# Mutating a nanobody against a response regulator receiver domain

The surface this nanobody came to cover was a helix face and a nearby loop region on a response regulator receiver domain-containing protein from Roseobacteraceae. All structures and effects on binding here were model predictions, with nothing tested in an assay.

Target sequence: MANDLAGRTVLLVEDEFLVRLDLSWLLEEHGATVVSAGDLAEGLGHADGAWDVALLDVRLPDGDVFPLAEKLAERSVPLVFHSGHARLERLQRRFPGATILAKPSRNEVLVRTLASQAV

Starting nanobody: QVKLEESGGGLVQAGGSLRLSCAASERASSLWGAAWFRQAPGAEREFVAVINWSGGSTYYADSVKGRFTISRDNAKVTVYLQMNNLKREDTAVYFCAVKLRSEDGYLTEDGLYWGQGTQVTVSS

Predicted structure:
């Protein structure tokens, strides 16, 4: 599991600061370069970046992540939604190639999922 | 319910030092980590420092980096903030906060649990 994300660049969108920091440390321990955002507006500022995979919280303080997810999907960035939200079927219809992980997820499941999805 | 007991605040001259302590009521195995925040009069509460409990990784706000050190004592389930070279701008109420983790080790979706705050006043 060490270096499972070596050489990968991950866009992380998570609204809770300590969770965002913990996830950043986890992914960096596995070799990733992480760019993170705490809300939709900040995430949209990174939409045009070169991402191997995006880990996206669905609910953000300034709206749902969908506008960002649409931009990333248009660029064929693999999407992993990390959601406690009950409307998982709607996510799957809107983003059929995306993976959905229920919150909370175990660290090893999260890392393995991101590694398997990264291009 | 998480209970936090903060201590160590007070009045100190610029250039001086203080050490804040915060004892948590939870077992160490229940903690993801602990943090310090501060709030000056009329300002929003701002992040100061955080420590991950199991691994001891730390992160600091730029304004305190190099002057403040966060640490923990696992046996006492206590987080500390050593504040050196204090400046007038460091005057604030300092809040201890903890974040719990599940028994499987992943983060809970609950927010932070907060202490009552302790006043730090830096005089010229």
């Amino acid at each position: 599991m060490a270096n499972d994300l070596a050489g990968r660049t991950v866009l992380l969108v998570e609204d809770e600061f300590l969770v965002r920091l913990d996830l950043s440390w986890l992914l960096e321990e596995h070799g990733a370069t992480v760019v993170s955002a705490g809300d939709l507006a900040e995430g949209l500022g990174h939409a045009d970046g070169a991402w191997d995979v995006a880990l996206l919280d669905v609910r953000l303080p300034d709206g749902d992540v969908f506008p960002l997810a649409e931009k990333l999907a248009e660029r064929s960035v693999p999407l992993v939604f990390h959601s406690g939200h009950a409307r998982l079927e709607r996510l799957q219809r809107r983003f059929p190639g995306a993976t959905i992980l229920a919150k909370p997820s175990r660290n090893e499941v999260l890392v393995r999922t991101l590694a398997s999805q990264a291009v | 319910q998480v209970k936090l007991e903060e201590s160590g605040g007070g009045l100190v001259q610029a250039g001086g030092s203080l050490r804040l302590s915060c004892a948590a009521s939870e077992r160490a195995s229940s903690l993801w980590g602990a943090a310090w925040f501060r709030q000056a009069p009329g300002a929003e509460r701002e992040f100061v420092a955080v420590i991950n409990w199991s691994g001891g990784s730390t992160y600091y706000a730029d304004s305190v980096k190099g002057r403040f050190t966060i640490s923990r004592d696992n046996a006492k389930v206590t987080v500390y903030l050593q504040m050196n070279n204090l400046k007038r701008e460091d005057t604030a109420v300092y809040f201890c906060a903890v974040k719990l983790r599940s028994e499987d080790g992943y983060l809970t979706e609950d927010g932070l649990y907060w202490g009552q705050g302790t006043q730090v006043t830096v005089s010229s």

Numbering is sequential along each chain, not by an antibody scheme. Every mutation was in the nanobody and was made on the running best, initially the starting design, which had no reliable predicted pose.

## Trial 1: serine 57 to glycine

Ser57, in CDR2, had no dependable contacts to lose. The variant was level with the start by the score and was set aside. Removing the side chain left the pose uncertain.

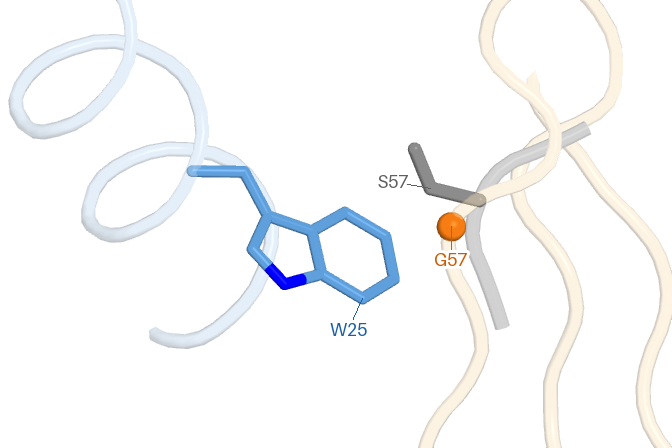
Serine 57 to glycine near target Trp25, with the old side chain gray, the new one orange and the target's residues blue. Throughout, dashed lines are the polar contacts of just the one model drawn; the text goes by what most predictions agree on, which may be fewer bonds.

## Trial 2: serine 57 to leucine, aspartate 110 to asparagine

Neither Ser57 nor CDR3's Asp110 had a known partner. The score was essentially unchanged, so the start remained the running best. Adding nonpolar bulk and removing a charge did not settle the pose.

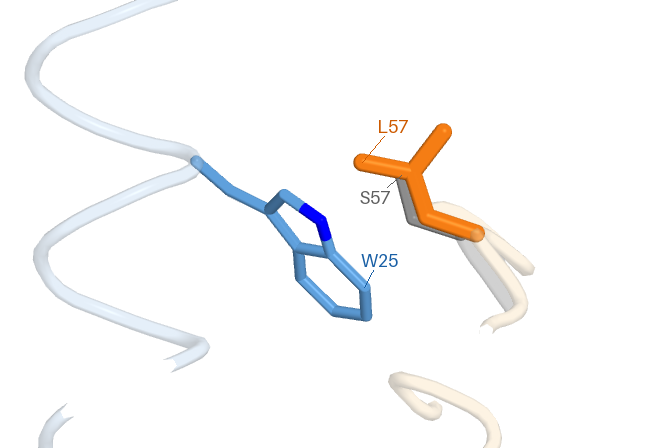
Serine 57 to leucine near target Trp25.

## Trial 3: tyrosine 106 to alanine

Tyr106, in CDR3, likewise had no assignable contacts. Alanine scored about the same and was not kept. With both designs poorly placed, this said little about the ring's value.

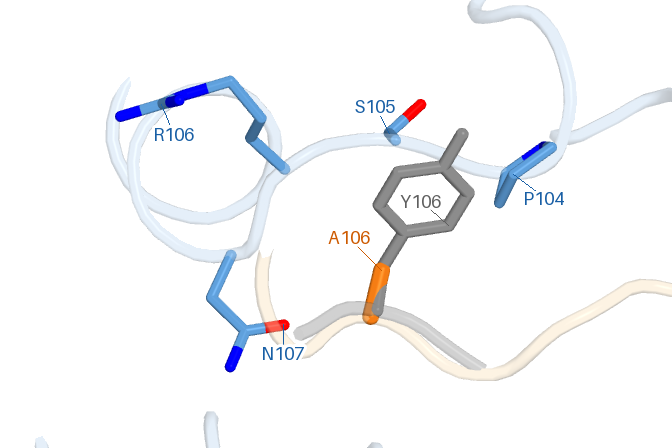
Tyrosine 106 to alanine beside target residues Pro104 to Asn107.

## Trial 4: glycine 105 to tyrosine

Gly105, in CDR3, offered no side chain and had no established contacts. Tyrosine was far superior by the score and joined the running best. A confident pose emerged, with the ring against target Pro104, Ser105 and Arg106. It probably supplied a broad packing surface, and replacing glycine may also have stiffened CDR3.

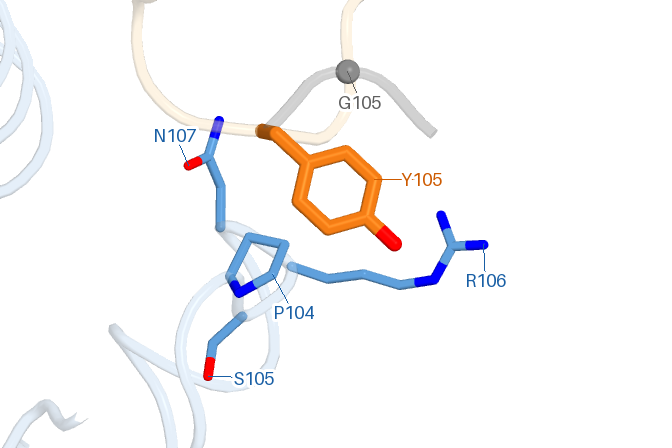
Glycine 105 to tyrosine beside target residues Pro104 to Asn107.

## Trial 5: tyrosine 106 to glutamate

Tyr106 now lay against target Val19, Asp22, Leu23, His82 and Pro104, its backbone hydrogen-bonded to target Asn107. Glutamate proved far inferior and was dropped. It retained only Pro104, and neighboring CDR3 contacts rearranged. A carboxylate likely suited this largely nonpolar pocket poorly, especially near the target's acidic Asp22.

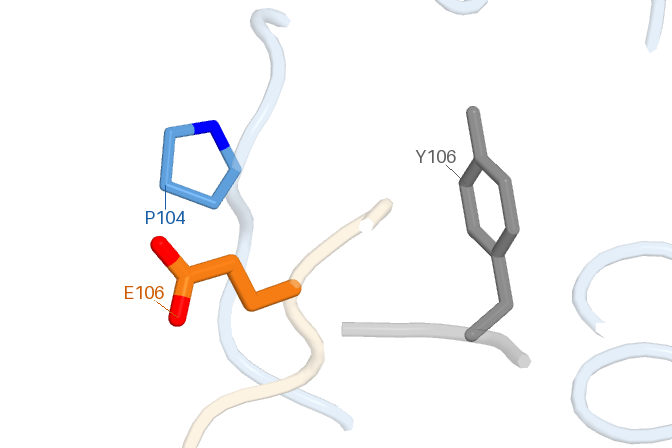
Tyrosine 106 to glutamate at target Pro104, with the old binder laid onto the new pose.

## Trial 6: lysine 99 to arginine

Lys99, in CDR3, formed a salt bridge with target Asp22. By the score, arginine was far inferior, so lysine stayed. Arg99 found no stable partner, while the nanobody's Phe47 and Tyr59 lost target Leu18 and Trp25, respectively. The larger charged group may have been harder to accommodate.

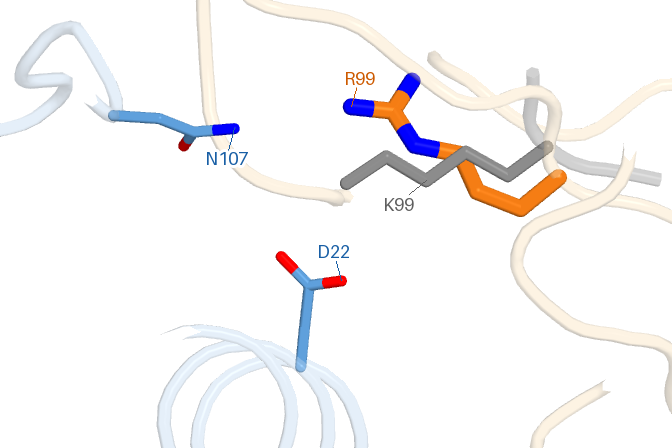
Lysine 99 to arginine with target Asp22 and Asn107.

## Trial 7: valine 50 to serine

Val50, in CDR2, rested on target Trp25. The serine variant was far inferior and was discarded. Ser50 touched target Leu21 and Trp25, but the nanobody again lost its Phe47 contact with Leu18 and its Tyr59 contact with Trp25. A small hydroxyl group was probably a poor substitute for valine's hydrocarbon here.

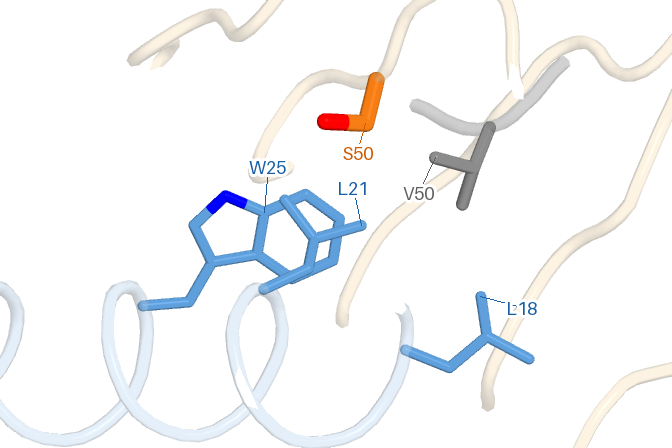
Valine 50 to serine with target Leu18, Leu21 and Trp25.

## Trial 8: tryptophan 32 to tyrosine, asparagine 52 to threonine

CDR1's Trp32 hydrogen-bonded to target Asp22 and lay across it, Trp25, Leu26 and Glu29. CDR2's Asn52 touched target Trp25. The pair scored as far inferior and was rejected. The model could no longer place the nanobody reliably. Disturbed packing around Trp25 was a plausible cause, though either mutation could have been responsible.

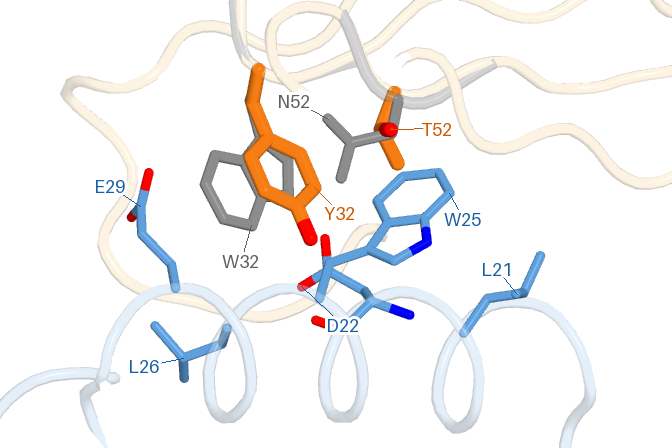
Tryptophan 32 to tyrosine and asparagine 52 to threonine near target Asp22, Trp25 and Leu26, with the variant laid onto the earlier pose.

## Trial 9: valine 50 to tryptophan

Val50's partner was still target Trp25. Tryptophan came out far inferior, leaving valine in place. The new ring reached target Leu21 as well as Trp25, so the contacts alone did not explain the drop. It may simply have been too bulky.

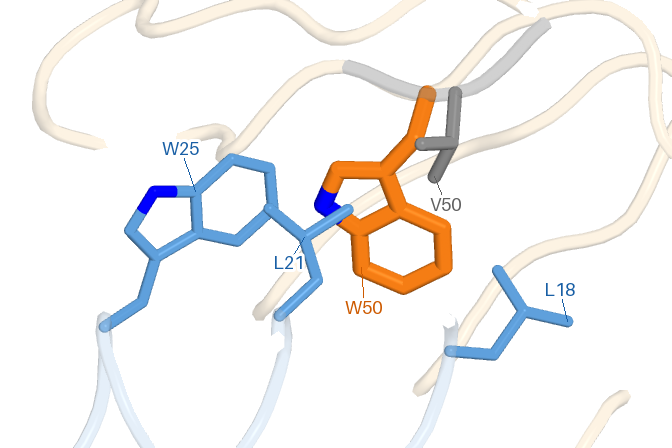
Tryptophan replacing valine 50 beside target Leu18, Leu21 and Trp25.

## Trial 10: leucine 107 to arginine

Leu107, in CDR3, pressed against target Leu18 and Asp22, with a backbone hydrogen bond to the latter. The score marked arginine as far inferior, and it was not kept. Arg107 only grazed target Val19. Despite the acid nearby, this position seemed to need nonpolar packing more than positive charge.

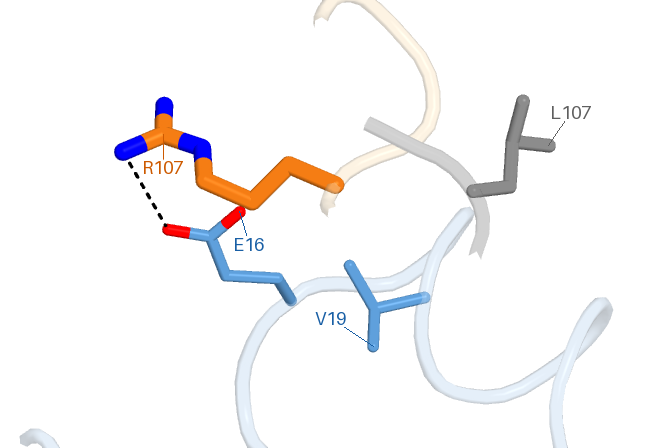
Leucine 107 to arginine near target Glu16 and Val19, with the old binder laid onto the new pose.

## Trial 11: isoleucine 51 to proline, tyrosine 105 to tryptophan

CDR2's Ile51 just brushed target Trp25, while Tyr105 covered target Pro104, Ser105 and Arg106. Together the mutations were far inferior, and both were dropped. Each position kept its partners, although the nanobody's Phe47 lost target Leu18. Proline may have distorted the CDR2 backbone, but its effect could not be separated from tryptophan's.

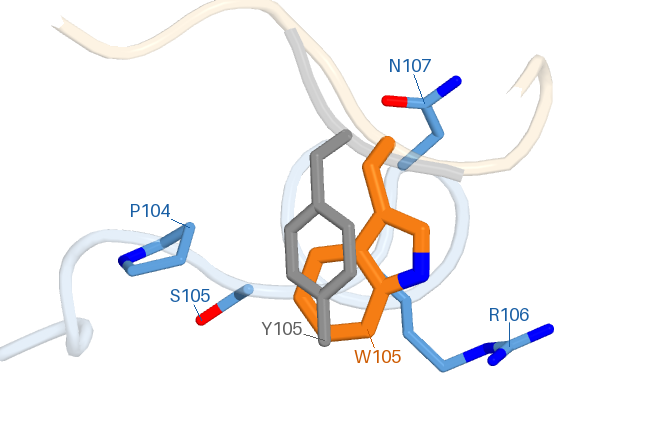
Tyrosine 105 to tryptophan beside target residues Pro104 to Asn107.

## Trial 12: asparagine 52 to tryptophan, arginine 101 to glycine

Asn52 touched target Trp25, and CDR3's Arg101 made a salt bridge with target Glu29. This variant was inferior by the score and was set aside. Trp52 contacted target Leu21 and Trp25 and hydrogen-bonded to Asp22, while the nanobody's Trp32 lost that bond and its packing on Trp25 and Leu26. Gly101 had no lasting contact. Competition between the nanobody's tryptophans, the missing salt bridge, or both could have been the cost.

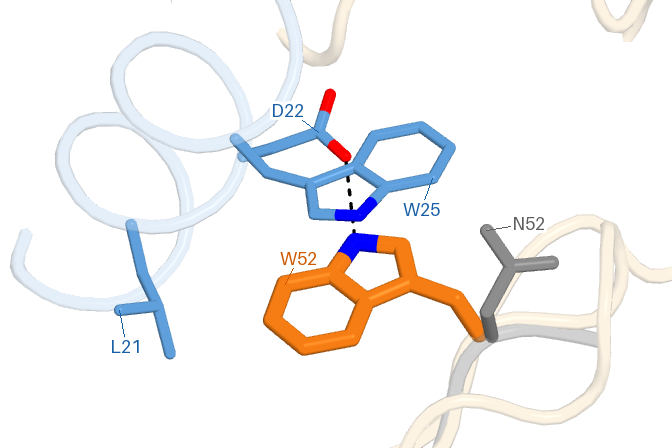
Asparagine 52 to tryptophan near target Leu21, Asp22 and Trp25, with the old binder laid onto the new pose.

## Trial 13: glycine 33 to leucine

Gly33, in CDR1, made no consistent target contact. Leucine was superior by the score and was carried forward. It packed against target Trp25, which the nanobody's Ser57 now also reached. Leucine probably filled unused space beside the indole ring.

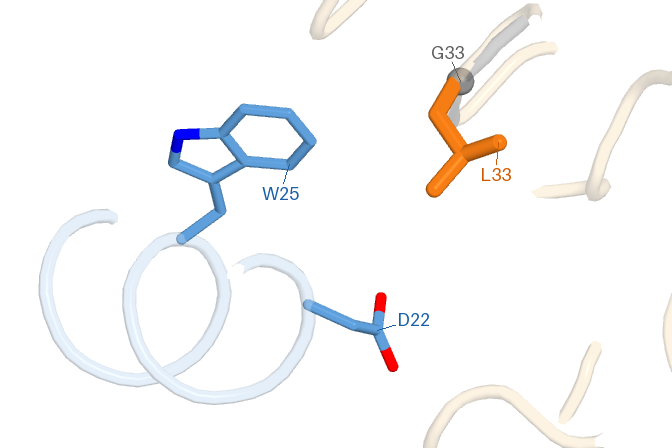
Glycine 33 to leucine with target Asp22 and Trp25.

## Trial 14: leucine 107 to phenylalanine, threonine 108 to serine

Leu107 sat on target Leu18 and Asp22, while its CDR3 neighbor Thr108 had no regular partner. The pair scored as superior, and both entered the running best. Phe107 preserved leucine's contacts, including the backbone hydrogen bond, and added target Val19. Ser108 stayed unengaged. Broader nonpolar coverage was the likely explanation, though neither mutation was tested alone.

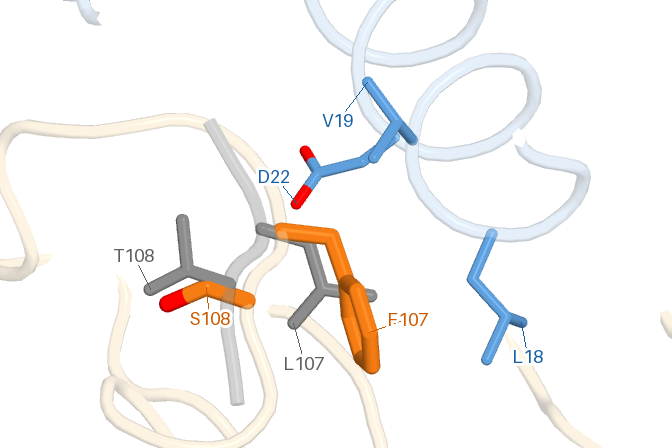
Leucine 107 to phenylalanine and threonine 108 to serine near target Leu18, Val19 and Asp22.

## Trial 15: tryptophan 32 to tyrosine, lysine 99 to arginine

Trp32 spanned target Trp25, Leu26 and Glu29 and hydrogen-bonded to Asp22, which was also Lys99's salt-bridge partner. The combination was far inferior and was rejected. Arg99 kept the bridge this time. Tyr32 hydrogen-bonded to target Asp22 and the helix backbone but packed only on Trp25. The smaller ring may have hurt, although arginine had already fared poorly alone.

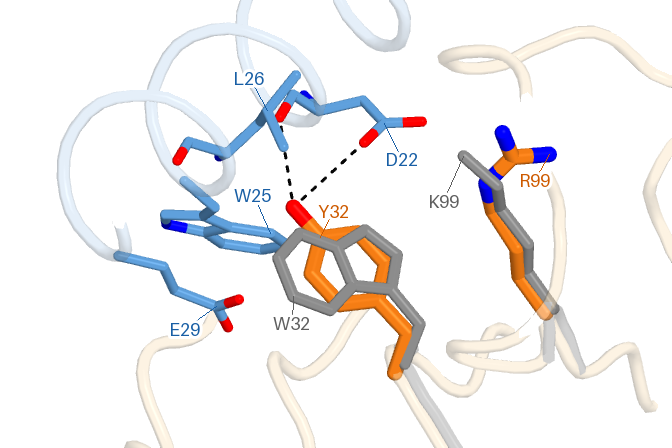
Tryptophan 32 to tyrosine and lysine 99 to arginine with target Asp22, Trp25, Leu26 and Glu29.

## Trial 16: tyrosine 105 to aspartate

Tyr105 lay along target Pro104, Ser105 and Arg106. Aspartate was inferior by the score, so tyrosine remained. Asp105 only skimmed target Arg106 and Asn107. The nanobody's Tyr106 lost target Leu23, His82 and Asn107, and its Asp104 approached the like-charged target Glu108. The ring had apparently helped position its neighbors.

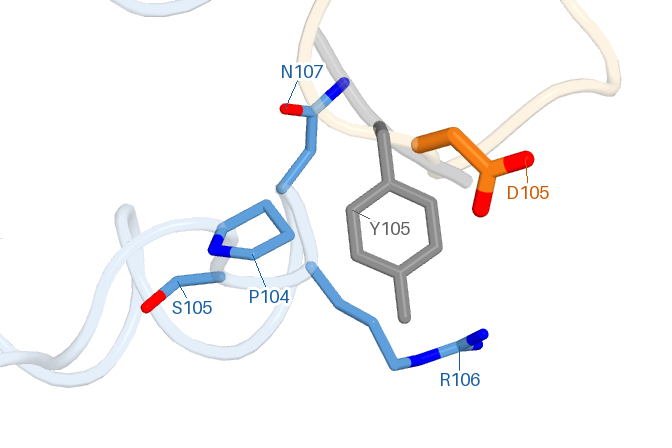
Tyrosine 105 to aspartate beside target residues Pro104 to Asn107.

## Trial 17: valine 50 to glutamine

Val50 by now touched both target Leu18 and Trp25. Glutamine turned out far inferior and was discarded. It kept only Trp25. Taken with serine and tryptophan, this suggested a site suited to a compact nonpolar side chain.

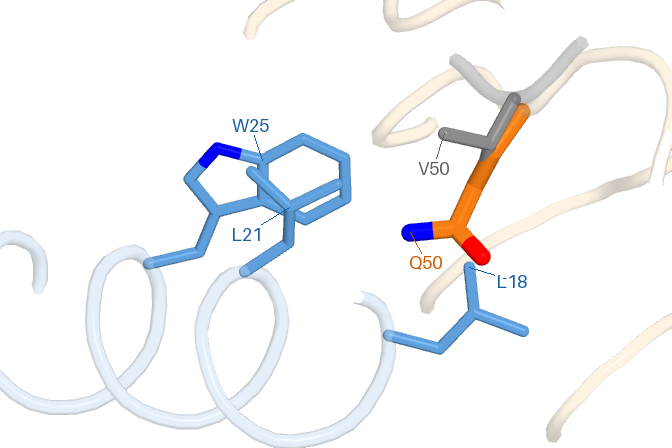
Valine 50 to glutamine with target Leu18, Leu21 and Trp25.

## Trial 18: phenylalanine 107 to asparagine

Phe107 covered target Leu18, Val19 and Asp22, with its backbone bonded to Asp22. The score put asparagine as far inferior, and phenylalanine stayed. Asn107 made only glancing contact with target Val19, Asp22 and Pro104, and the nanobody's Phe47 lost target Leu18. As with arginine, a polar group seemed unable to replace nonpolar packing.

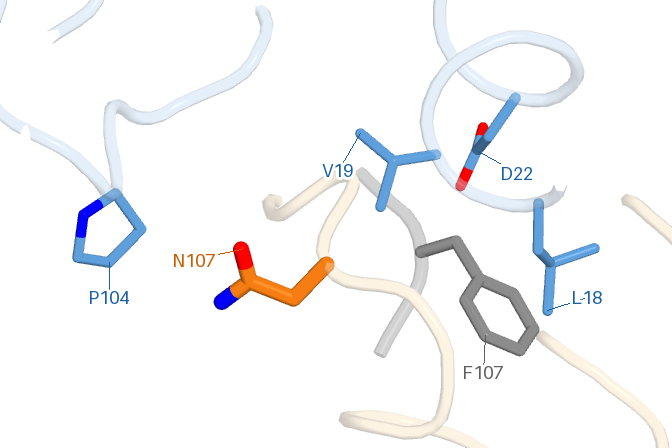
Phenylalanine 107 to asparagine with target Leu18, Val19, Asp22 and Pro104.

## What this target wants from a binder

The overall best came from trial 14 and carried Leu33, Tyr105, Phe107 and Ser108. It was far superior to the start by the score, with a confidently predicted interface.

Final nanobody: QVKLEESGGGLVQAGGSLRLSCAASERASSLWLAAWFRQAPGAEREFVAVINWSGGSTYYADSVKGRFTISRDNAKVTVYLQMNNLKREDTAVYFCAVKLRSEDYYFSEDGLYWGQGTQVTVSS

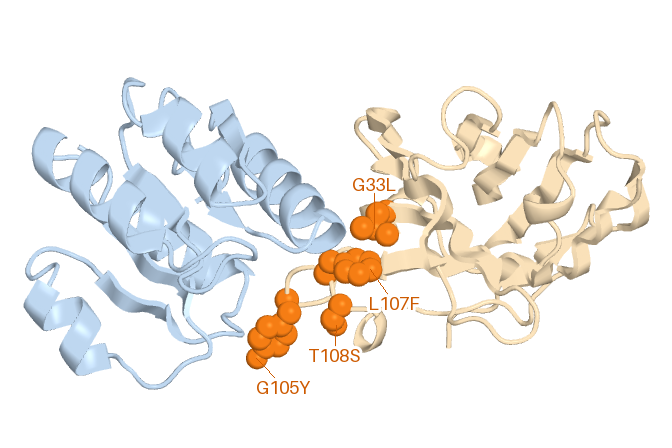
The whole final complex, with the target pale blue, the nanobody pale orange and side chains that differ from the start as orange spheres.

The predictions favored nonpolar cover for the target helix. Target Trp25 was surrounded by the nanobody's Trp32, Leu33, Val50, Asn52, Ser57 and Tyr59, while target Leu18 met Val50, Phe107 and the framework's Phe37 and Phe47.

In CDR3 they favored consecutive aromatic rings: Tyr105 along the target loop, Tyr106 among target Val19, Leu23, His82, Pro104 and Leu110, and Phe107 over target Leu18 and Val19. Modelled salt bridges joined the nanobody's Lys99, Arg101 and Asp104 to target Asp22, Glu29 and Arg106, respectively, though no variant tested the latter two alone.

For predicted binding, the changes to avoid were charged or small polar residues at nanobody positions 105 to 107, polar or bulky ones at 50, and arginine at 99. Keeping Trp32 also looked prudent, although it was only ever replaced alongside another mutation.